One proline stands out on this target. It sits in a β-strand with a glutamate two residues before it and an arginine two residues after, so a binder has to satisfy a greasy, rigid patch with opposite charges on either side. The target is a DUF3251 domain-containing protein from Erwiniaceae, and the binder is a nanobody. No laboratory measurements were made: every structure here is a model, and every verdict on binding comes from a computer's estimate of the interface.

Target sequence: MKRTIVPLTMMLALSACSSPPQPAVAELHNEAGKLNQQVRQLTNQASAIERQSQLNLNSTSGAWLVPAANTPVELLSNAGKIRLSLSHVAQEANGTRAILHLRSADAASLPGMTAKIQWGQLDAASGKPLQAESLSQEIAIPSSLMPQPDAEVPLRLSGVMPQQLIYVRVHDLVVTSPAASAEKQP

Starting nanobody: QVQLVESGGGLVQPGGSLRLSCAASGFTSGIISLYWVRQAPGKGPEWLSHMIDDFGYTKYTDSVKGRFTISRDNAKNTLYLQMNSLKPDDTAVYYCVALTQQPDNELYWGQGTQVTVSS

Folding the sequences together gives this model.
């Protein structure tokens, strides 16, 4: 103890083990904190992507979107392959709001369509939607208005806060061509 | 009754700026999307910008991205298009358009305002 204190402690003391952190050490602690947060975020997204993949592999119909996955799911329809994704998922007073993105894989303009939206939580034991918590609505998707194969449809997913929103399922997507007669007003 | 009224058009030199306004009235709580569309002489309509109100979502066509900004003043129920670095090719009649959803898809157009970019 006396031998290690005298010569080695003086050399360790210059390494700041017992002094206030140097500015460079404080910067490293801040960077480590930011890295830990980024790792948590990436881990959460990876789990969401895996969950989304499993839901879609185990399903015979529709597309299952997990909000945190941020990856598209393809749905085959009579309008062709439609890529579906969510963005702008946020809390509102009575639930969750989100934007549903639809993009034709065939690069054509999207026709008018209807779809059914189901959302909520899954039963941990069965992996199926919780029957008492399963919520649904029917939506109309207007034809794409830009010369692009895209549509953006706002969703108001009532009754489920974003932290509790495990899935959004889009199913029964049906072409309703023409989607709507729009009257141009000069 | 539903109305969209554009204003703020006019003559401006290349490189100039202009702000268009669109006053919306008579809408119930059914508006899901707001757009700016322009039509130059002899051309089809060009859909420039899309805003989904309350979602913080905006989208621009490539020809105006970085130069034009769509925005809204909720207190005045007014949609804006800020146009910077204007070019002669921006000369057109500019329309604001509102899309409602449920019970029906309804598309409401304003009367248009002329923008002319010329030396």
């Amino acid at each position: 103890m006396k031998r290690t204190i005298v010569p080695l402690t003086m050399m360790l003391a210059l390494s700041a083990c017992s002094s206030p952190p140097q500015p460079a050490v404080a910067e490293l602690h801040n960077e480590a904190g930011k890295l830990n947060q980024q790792v948590r975020q990436l881990t959460n997204q990876a789990s969401a992507i895996e969950r989304q993949s499993q839901l879609n592999l185990n399903s015979t119909s529709g597309a299952w979107l997990v909000p945190a996955a941020n990856t598209p799911v393809e749905l085959l329809s009579n309008a062709g392959k439609i890529r579906l994704s969510l963005s702008h998922v946020a809390q509102e007073a009575n639930g969750t709001r989100a934007i549903l993105h639809l993009r034709s894989a065939d690069a054509a303009s999207l026709p008018g369509m209807t779809a059914k939206i189901q959302w909520g939580q899954l039963d941990a034991a069965s992996g199926k939607p919780l029957q008492a918590e399963s919520l649904s609505q029917e939506i109309a998707i207007p034809s794409s208005l830009m010369p692009q194969p895209d549509a953006e449809v706002p969703l108001r997913l009532s009754g489920v806060m974003p932290q509790q929103l495990i899935y959004v399922r889009v199913h029964d997507l049906v072409v309703t061509s023409p989607a709507a007669s729009a009257e141009k007003q000069p | 009754q539903v109305q969209l009224v554009e204003s703020g058009g006019g003559l401006v030199q290349p490189g100039g700026s202009l702000r268009l306004s669109c006053a919306a009235s008579g809408f119930t709580s059914g508006i899901i999307s707001l757009y700016w569309v322009r039509q130059a002489p002899g051309k089809g309509p060009e859909w420039l910008s899309h805003m989904i109100d309350d979602f913080g979502y905006t989208k621009y066509t490539d020809s105006v991205k970085g130069r034009f900004t769509i925005s809204r003043d909720n207190a005045k129920n007014t949609l804006y298009l800020q146009m910077n670095s204007l070019k002669p090719d921006d000369t057109a009649v500019y329309y604001c358009v509102a899309l409602t959803q449920q019970p029906d898809n309804e598309l409401y157009w304003g009367q248009g305002t002329q923008v002319t970019v010329s030396s």

Residues are numbered sequentially along each chain, not by an antibody scheme. The proline is the target's Pro154, flanked by Glu152 and Arg156. In the starting model, the binder's Ile32, Ile52 and Phe55 all rest against it. Nearby, the binder's Tyr57 covers the target's His88, Ile99, His101 and Glu152, while Lys59 forms salt bridges with Asp150 and Glu152. The binder's Asp54 pairs with Arg156 and uses its backbone to hydrogen-bond Arg97. Tyr35 and Trp47 meet the target's loop around Leu145. Each round changes one or two residues in the parent sequence, meaning the best design so far.

Is the pair aspartate 54 to glutamine and tyrosine 57 to histidine expected to be affinity-enhancing or affinity-reducing?

Result: expected to be strongly reducing, so the parent sequence stays. Asp54 had its salt bridge to the target's Arg156, and Tyr57 lay across His88, Ile99, His101 and Glu152. With both changed, the model no longer settles on a dependable binding arrangement. Glutamine has no negative charge to offer an arginine, which may contribute, but the round can't separate the two substitutions.

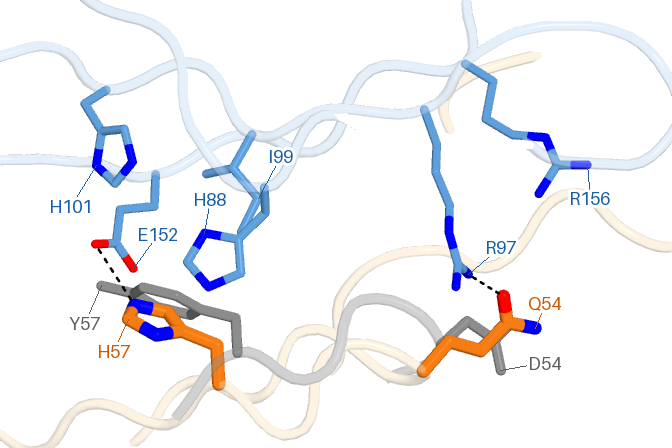
Aspartate 54 to glutamine and tyrosine 57 to histidine, with the old side chains in gray, the new ones in orange and the target's His88, Arg97, Ile99, His101, Glu152 and Arg156 in blue. Dashes in these pictures mark polar contacts in a single prediction; the description keeps to bonds found in a majority of the models.

Is predicted binding to the target worse or better with aspartate 54 to tyrosine plus asparagine 105 to aspartate?

Result: much worse, by prediction, and the parent sequence is kept. Asp54 again loses its charge beside the target's Arg97 and Arg156. Asn105, in the third binding loop (CDR3), had only grazed Ala140, Ile141 and Pro142. The variant has no trustworthy pose, so its new contacts can't be read. Losing the negative charge at 54 is a plausible factor, though aspartate 105 could also be to blame.

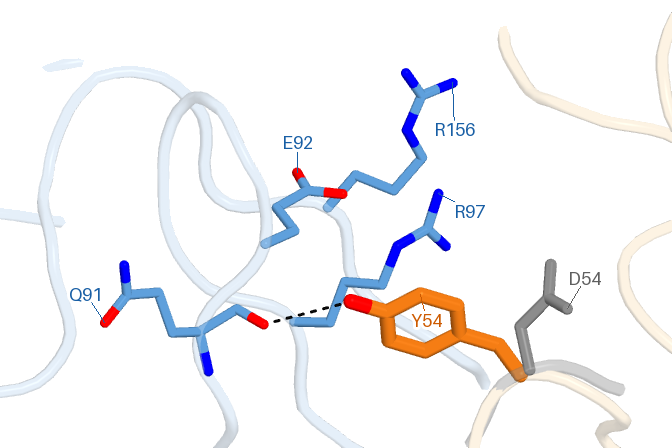
Aspartate 54 to tyrosine, shown near the target's Gln91, Glu92, Arg97 and Arg156.

We are deciding which designs to keep: should the variant with isoleucine 32 to arginine and glutamine 102 to serine be expected to bind worse than the parent sequence?

Result: no, about the same is predicted, and the parent sequence stays in place. Arg32 still lies against the target's Pro154 and adds a side-chain hydrogen bond to the backbone of Ala140. Ser102 gives up the hydrogen bond that Gln102 made to the backbone of Glu138. One polar contact gained and one lost may roughly cancel, an inference that fits the level result.

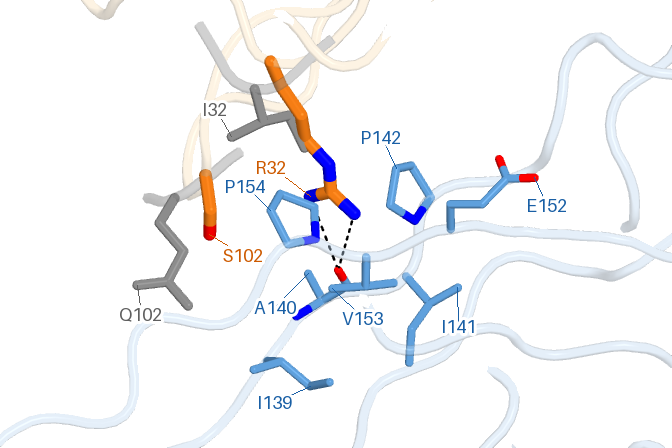
Isoleucine 32 to arginine and glutamine 102 to serine, beside the target's Ile139, Ala140, Ile141, Pro142, Glu152, Val153 and Pro154.

Is tyrosine 35 to isoleucine expected to be affinity-enhancing or affinity-reducing?

Result: expected to be strongly reducing; the parent sequence carries on. Tyr35 rests on the target's Leu145. Isoleucine is also greasy, yet the model loses its grip on a reliable pose. The substitution removes both the aromatic ring and the hydroxyl group, and this round alone can't say which matters.

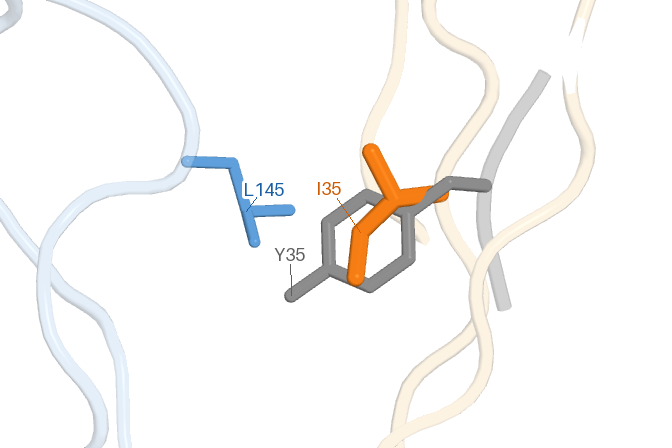
Tyrosine 35 to isoleucine, facing the target's Leu145.

Does predicted binding get worse or better with lysine 59 to arginine and glutamine 102 to lysine?

Result: worse, by prediction, so neither substitution is carried forward. Arg59 keeps the salt bridges to the target's Asp150 and Glu152 and adds a hydrogen bond to Gln148, but it also comes close to Arg103, another positive charge on the target. Lys102 loses the hydrogen bond to Glu138's backbone. The repulsion near Arg103 is one possible cost, but the two changes remain tangled together.

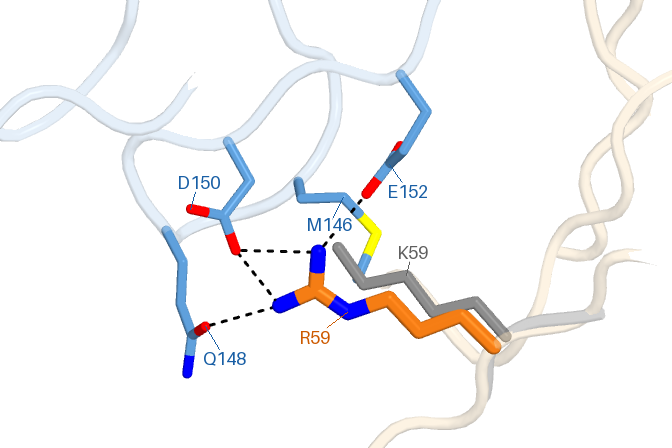
Lysine 59 to arginine, near the target's Met146, Gln148, Asp150 and Glu152.

For the keep-or-drop decision, should the tyrosine 35 to phenylalanine variant be expected to bind the target worse than the parent sequence?

Result: yes, much worse is predicted, and the parent sequence remains. This substitution keeps the ring that sat against the target's Leu145 and removes only the hydroxyl. Even so, no dependable pose emerges. The hydroxyl therefore appears to matter, although the listed contacts show no hydrogen bond from it to the target and don't reveal its job.

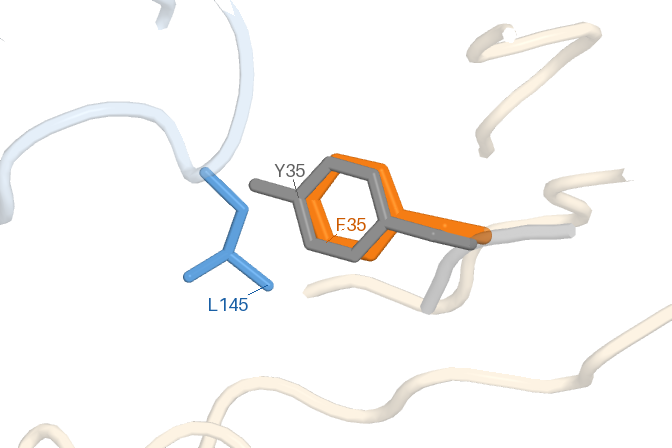
Tyrosine 35 to phenylalanine, facing the target's Leu145.

Is the combination of phenylalanine 55 to serine and tyrosine 57 to glutamine expected to enhance or reduce affinity?

Result: expected to be strongly reducing, and the parent sequence holds. Phe55 covered the target's Arg97, Ala98, Ile99 and Pro154, next to the patch covered by Tyr57. Serine and glutamine replace two aromatic rings with smaller or more polar groups, and the pose becomes unreliable. Lost greasy coverage is the likely reason, with the share of each position unknown.

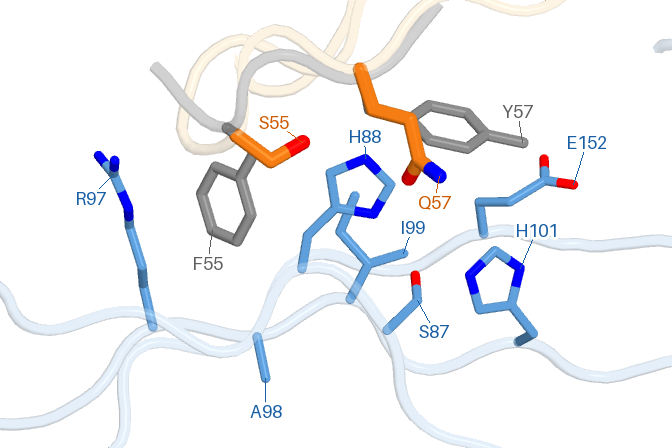
Phenylalanine 55 to serine and tyrosine 57 to glutamine, with the variant laid onto the earlier pose near the target's Ser87, His88, Arg97, Ala98, Ile99, His101 and Glu152.

Is predicted binding worse or better with asparagine 105 to proline?

Result: better, by prediction, and this variant becomes the parent sequence. Asn105 only skimmed the target's Ala140, Ile141 and Pro142, whereas Pro105 rests properly against Ala140. The whole pose shifts too: the binder's Ile31 reaches Pro154 and Arg156, and Phe55 reaches His88, while Asp54 loses its salt bridge with Arg156. Swapping a polar side chain for a greasy one beside an alanine probably helps.

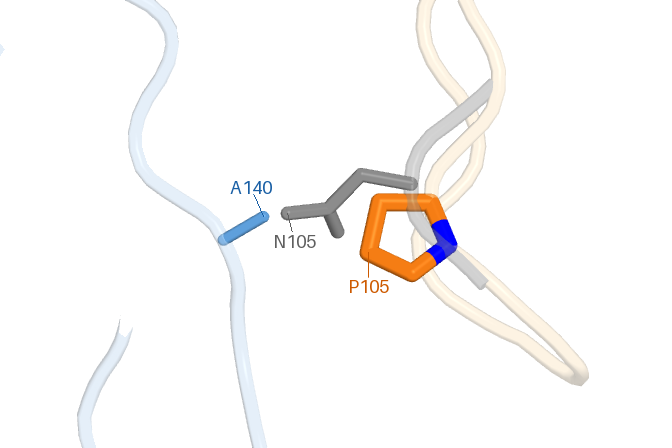
Asparagine 105 to proline, with the old binder laid onto the new pose near the target's Ala140.

Choosing again what to keep: should the variant with glutamine 101 to arginine and leucine 107 to tyrosine be expected to bind worse than the parent sequence?

Result: no, it is predicted to bind better, and both substitutions are carried forward. Leu107 had no steady contact with the target. Tyr107 lies against Pro142 and Leu145 and hydrogen-bonds the backbone of Ser143. Arg101, by contrast, gives up Gln101's contacts with Ala140 and Val153 and sits near the like-charged Arg156. The tyrosine's new contacts look like the more natural explanation, but the pose shifts again and the pair was never split.

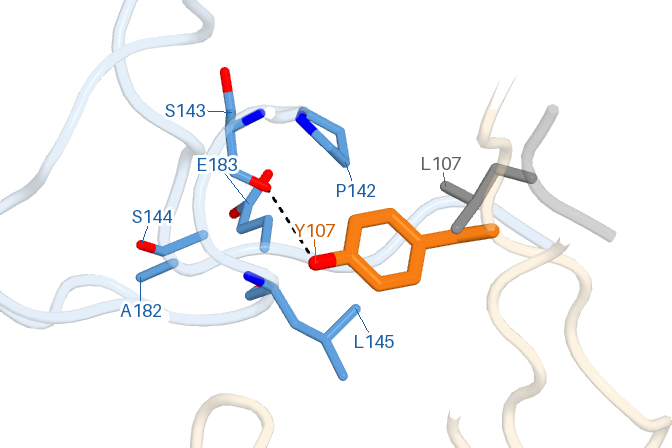
Leucine 107 to tyrosine, near the target's Pro142, Ser143, Ser144, Leu145, Ala182 and Glu183.

Would phenylalanine 55 to tyrosine together with tyrosine 57 to arginine be expected to be affinity-enhancing or affinity-reducing?

Result: expected to be strongly reducing; the parent sequence is unchanged. Tyr57 was covering the target's His88, Ile99, His101 and Glu152 and hydrogen-bonding Glu152. Arginine could in principle pair with that glutamate, but it lacks an aromatic ring, and the model finds no convincing pose. Tyrosine 55 is a milder change, yet its effect can't be isolated.

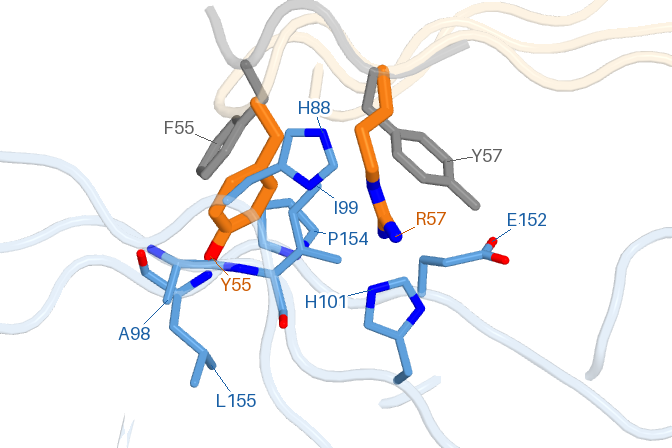
Phenylalanine 55 to tyrosine and tyrosine 57 to arginine, with the variant laid onto the earlier pose near the target's His88, Ala98, Ile99, His101, Glu152, Pro154 and Leu155.

Is predicted binding worse or better with tyrosine 57 to phenylalanine and leucine 99 to lysine?

Result: better, by prediction, and this pair joins the parent sequence. Phe57 gives up the hydrogen bond to the target's Glu152 but still covers His88, Ile99, His101 and Glu152. Lys99 stays against Pro142, as Leu99 did, and adds a side-chain hydrogen bond to Glu152's backbone. That new bond may offset the lost one, though neither substitution was tested alone.

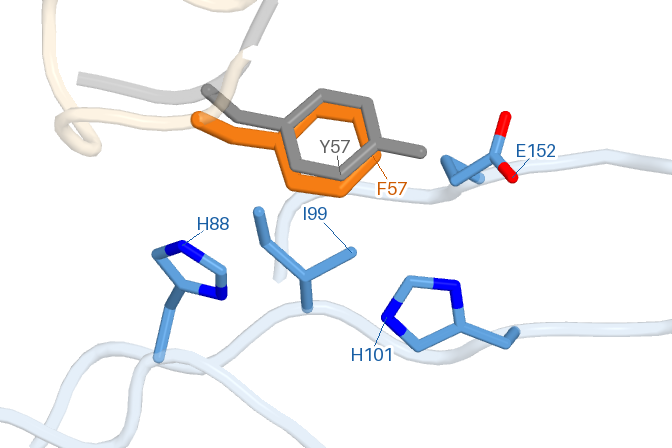
Tyrosine 57 to phenylalanine, over the target's His88, Ile99, His101 and Glu152.

Would we expect the variant with isoleucine 32 to phenylalanine and isoleucine 52 to leucine to bind worse than the parent sequence, and so leave it out?

Result: yes, much worse is predicted, and the parent sequence stays. Phe32 and Leu52 both still touch the target's Pro154, and Leu52 even adds Ile99 and Glu152. Elsewhere, Trp47 loses a hydrogen bond to Pro147's backbone, and Pro45 and His50 each lose a contact. These modest changes don't fully explain so large a predicted drop.

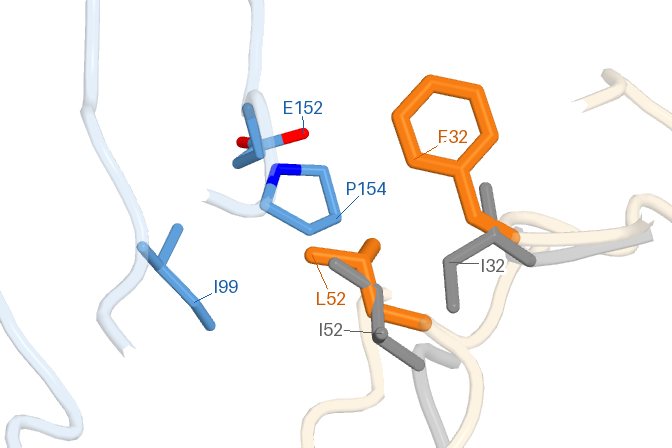
Isoleucine 32 to phenylalanine and isoleucine 52 to leucine, around the target's Ile99, Glu152 and Pro154.

Is isoleucine 52 to valine expected to be affinity-enhancing or affinity-reducing?

Result: expected to be strongly reducing, so the parent sequence keeps its isoleucine. Ile52 sits against the target's Pro154. Valine is just as greasy but slightly smaller, and the model loses a reliable pose. Position 52 seems to depend on a close fit, not greasiness alone.

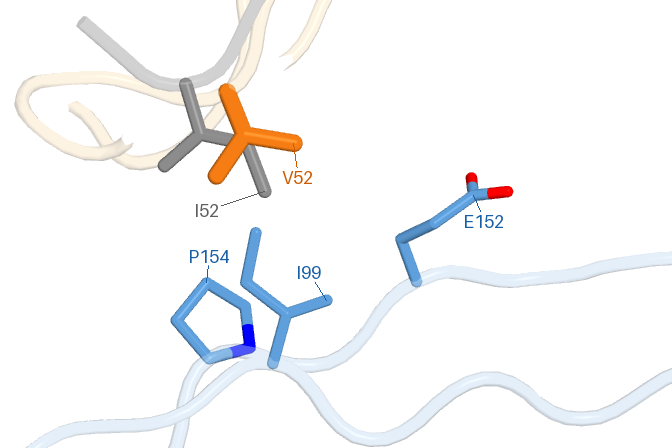
Isoleucine 52 to valine, near the target's Ile99, Glu152 and Pro154.

Is predicted binding worse or better with aspartate 54 to serine?

Result: much worse, by prediction, and the parent sequence is retained. Here Asp54's listed contact is a hydrogen bond from its own backbone to the target's Arg97, which serine could in principle also make. Yet no dependable pose appears. The lost negative charge near Arg97 and Arg156 is a reasonable suspect, since this substitution was tested alone.

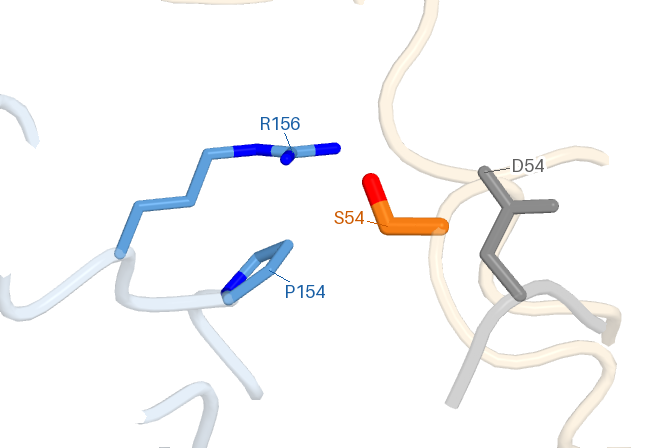
Aspartate 54 to serine, near the target's Pro154 and Arg156.

Should the variant with glycine 56 to aspartate and proline 105 to phenylalanine be expected to bind worse than the parent sequence, or is it one to keep?

Result: yes, much worse is predicted, and the parent sequence stands. Gly56 only grazed the target's His88, while Pro105 rested on Ala140 and Pro142. Phenylalanine is greasy like proline but much bulkier, and aspartate adds a charge. Either could upset the fit, and the model offers no reliable pose to settle it.

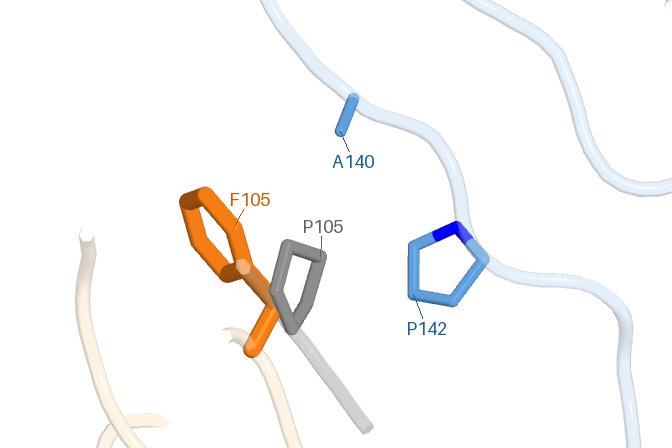
Proline 105 to phenylalanine, near the target's Ala140 and Pro142.

The rounds end there. The overall best design carries phenylalanine 57, lysine 99, arginine 101, proline 105 and tyrosine 107, and is predicted to bind far better than the starting nanobody.

Final nanobody: QVQLVESGGGLVQPGGSLRLSCAASGFTSGIISLYWVRQAPGKGPEWLSHMIDDFGFTKYTDSVKGRFTISRDNAKNTLYLQMNSLKPDDTAVYYCVAKTRQPDPEYYWGQGTQVTVSS

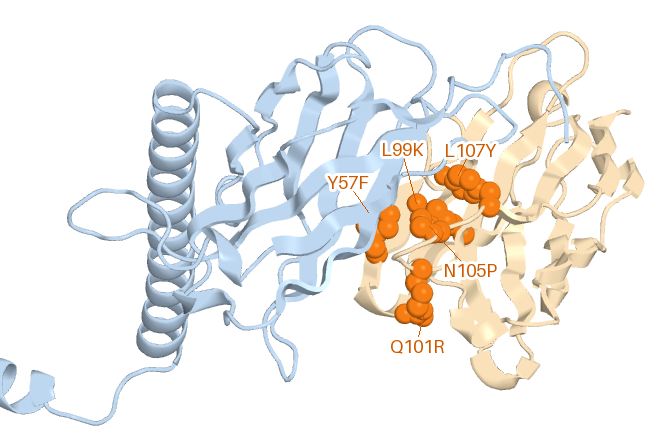
The whole final complex, with the target in pale blue, the binder in pale orange and the side chains that differ from the start as orange spheres.

What does this target want from a binder? Around Pro154, the predictions favor isoleucine at 52: valine alone was strongly disfavored, and leucine fared badly in a pair. Position 32 also touches Pro154, but seems more tolerant, since arginine there came through level in a pair. Beside it, keep aromatic rings at 55 and 57. Phenylalanine works at 57 in the best design, while histidine, glutamine and arginine all appeared in failing pairs.

Charge needs matching. Aspartate at 54, near the target's Arg97 and Arg156, is favored over serine, and also over glutamine and tyrosine, which were tested only in pairs. Lysine at 59 suits Asp150 and Glu152; arginine there was part of a weaker pair.

Keep tyrosine at 35, hydroxyl included. Along the target's Ala140 to Ser144 stretch, the predictions favor a compact, greasy proline at 105, and probably tyrosine at 107 and lysine at 99, which can combine packing with hydrogen bonds. Avoid trimming the side chains that cover Pro154 and Ile99, and avoid removing the negative charge at 54. Arginine 101 is best treated as an open question: it arrived with a helpful partner and sits near a like charge.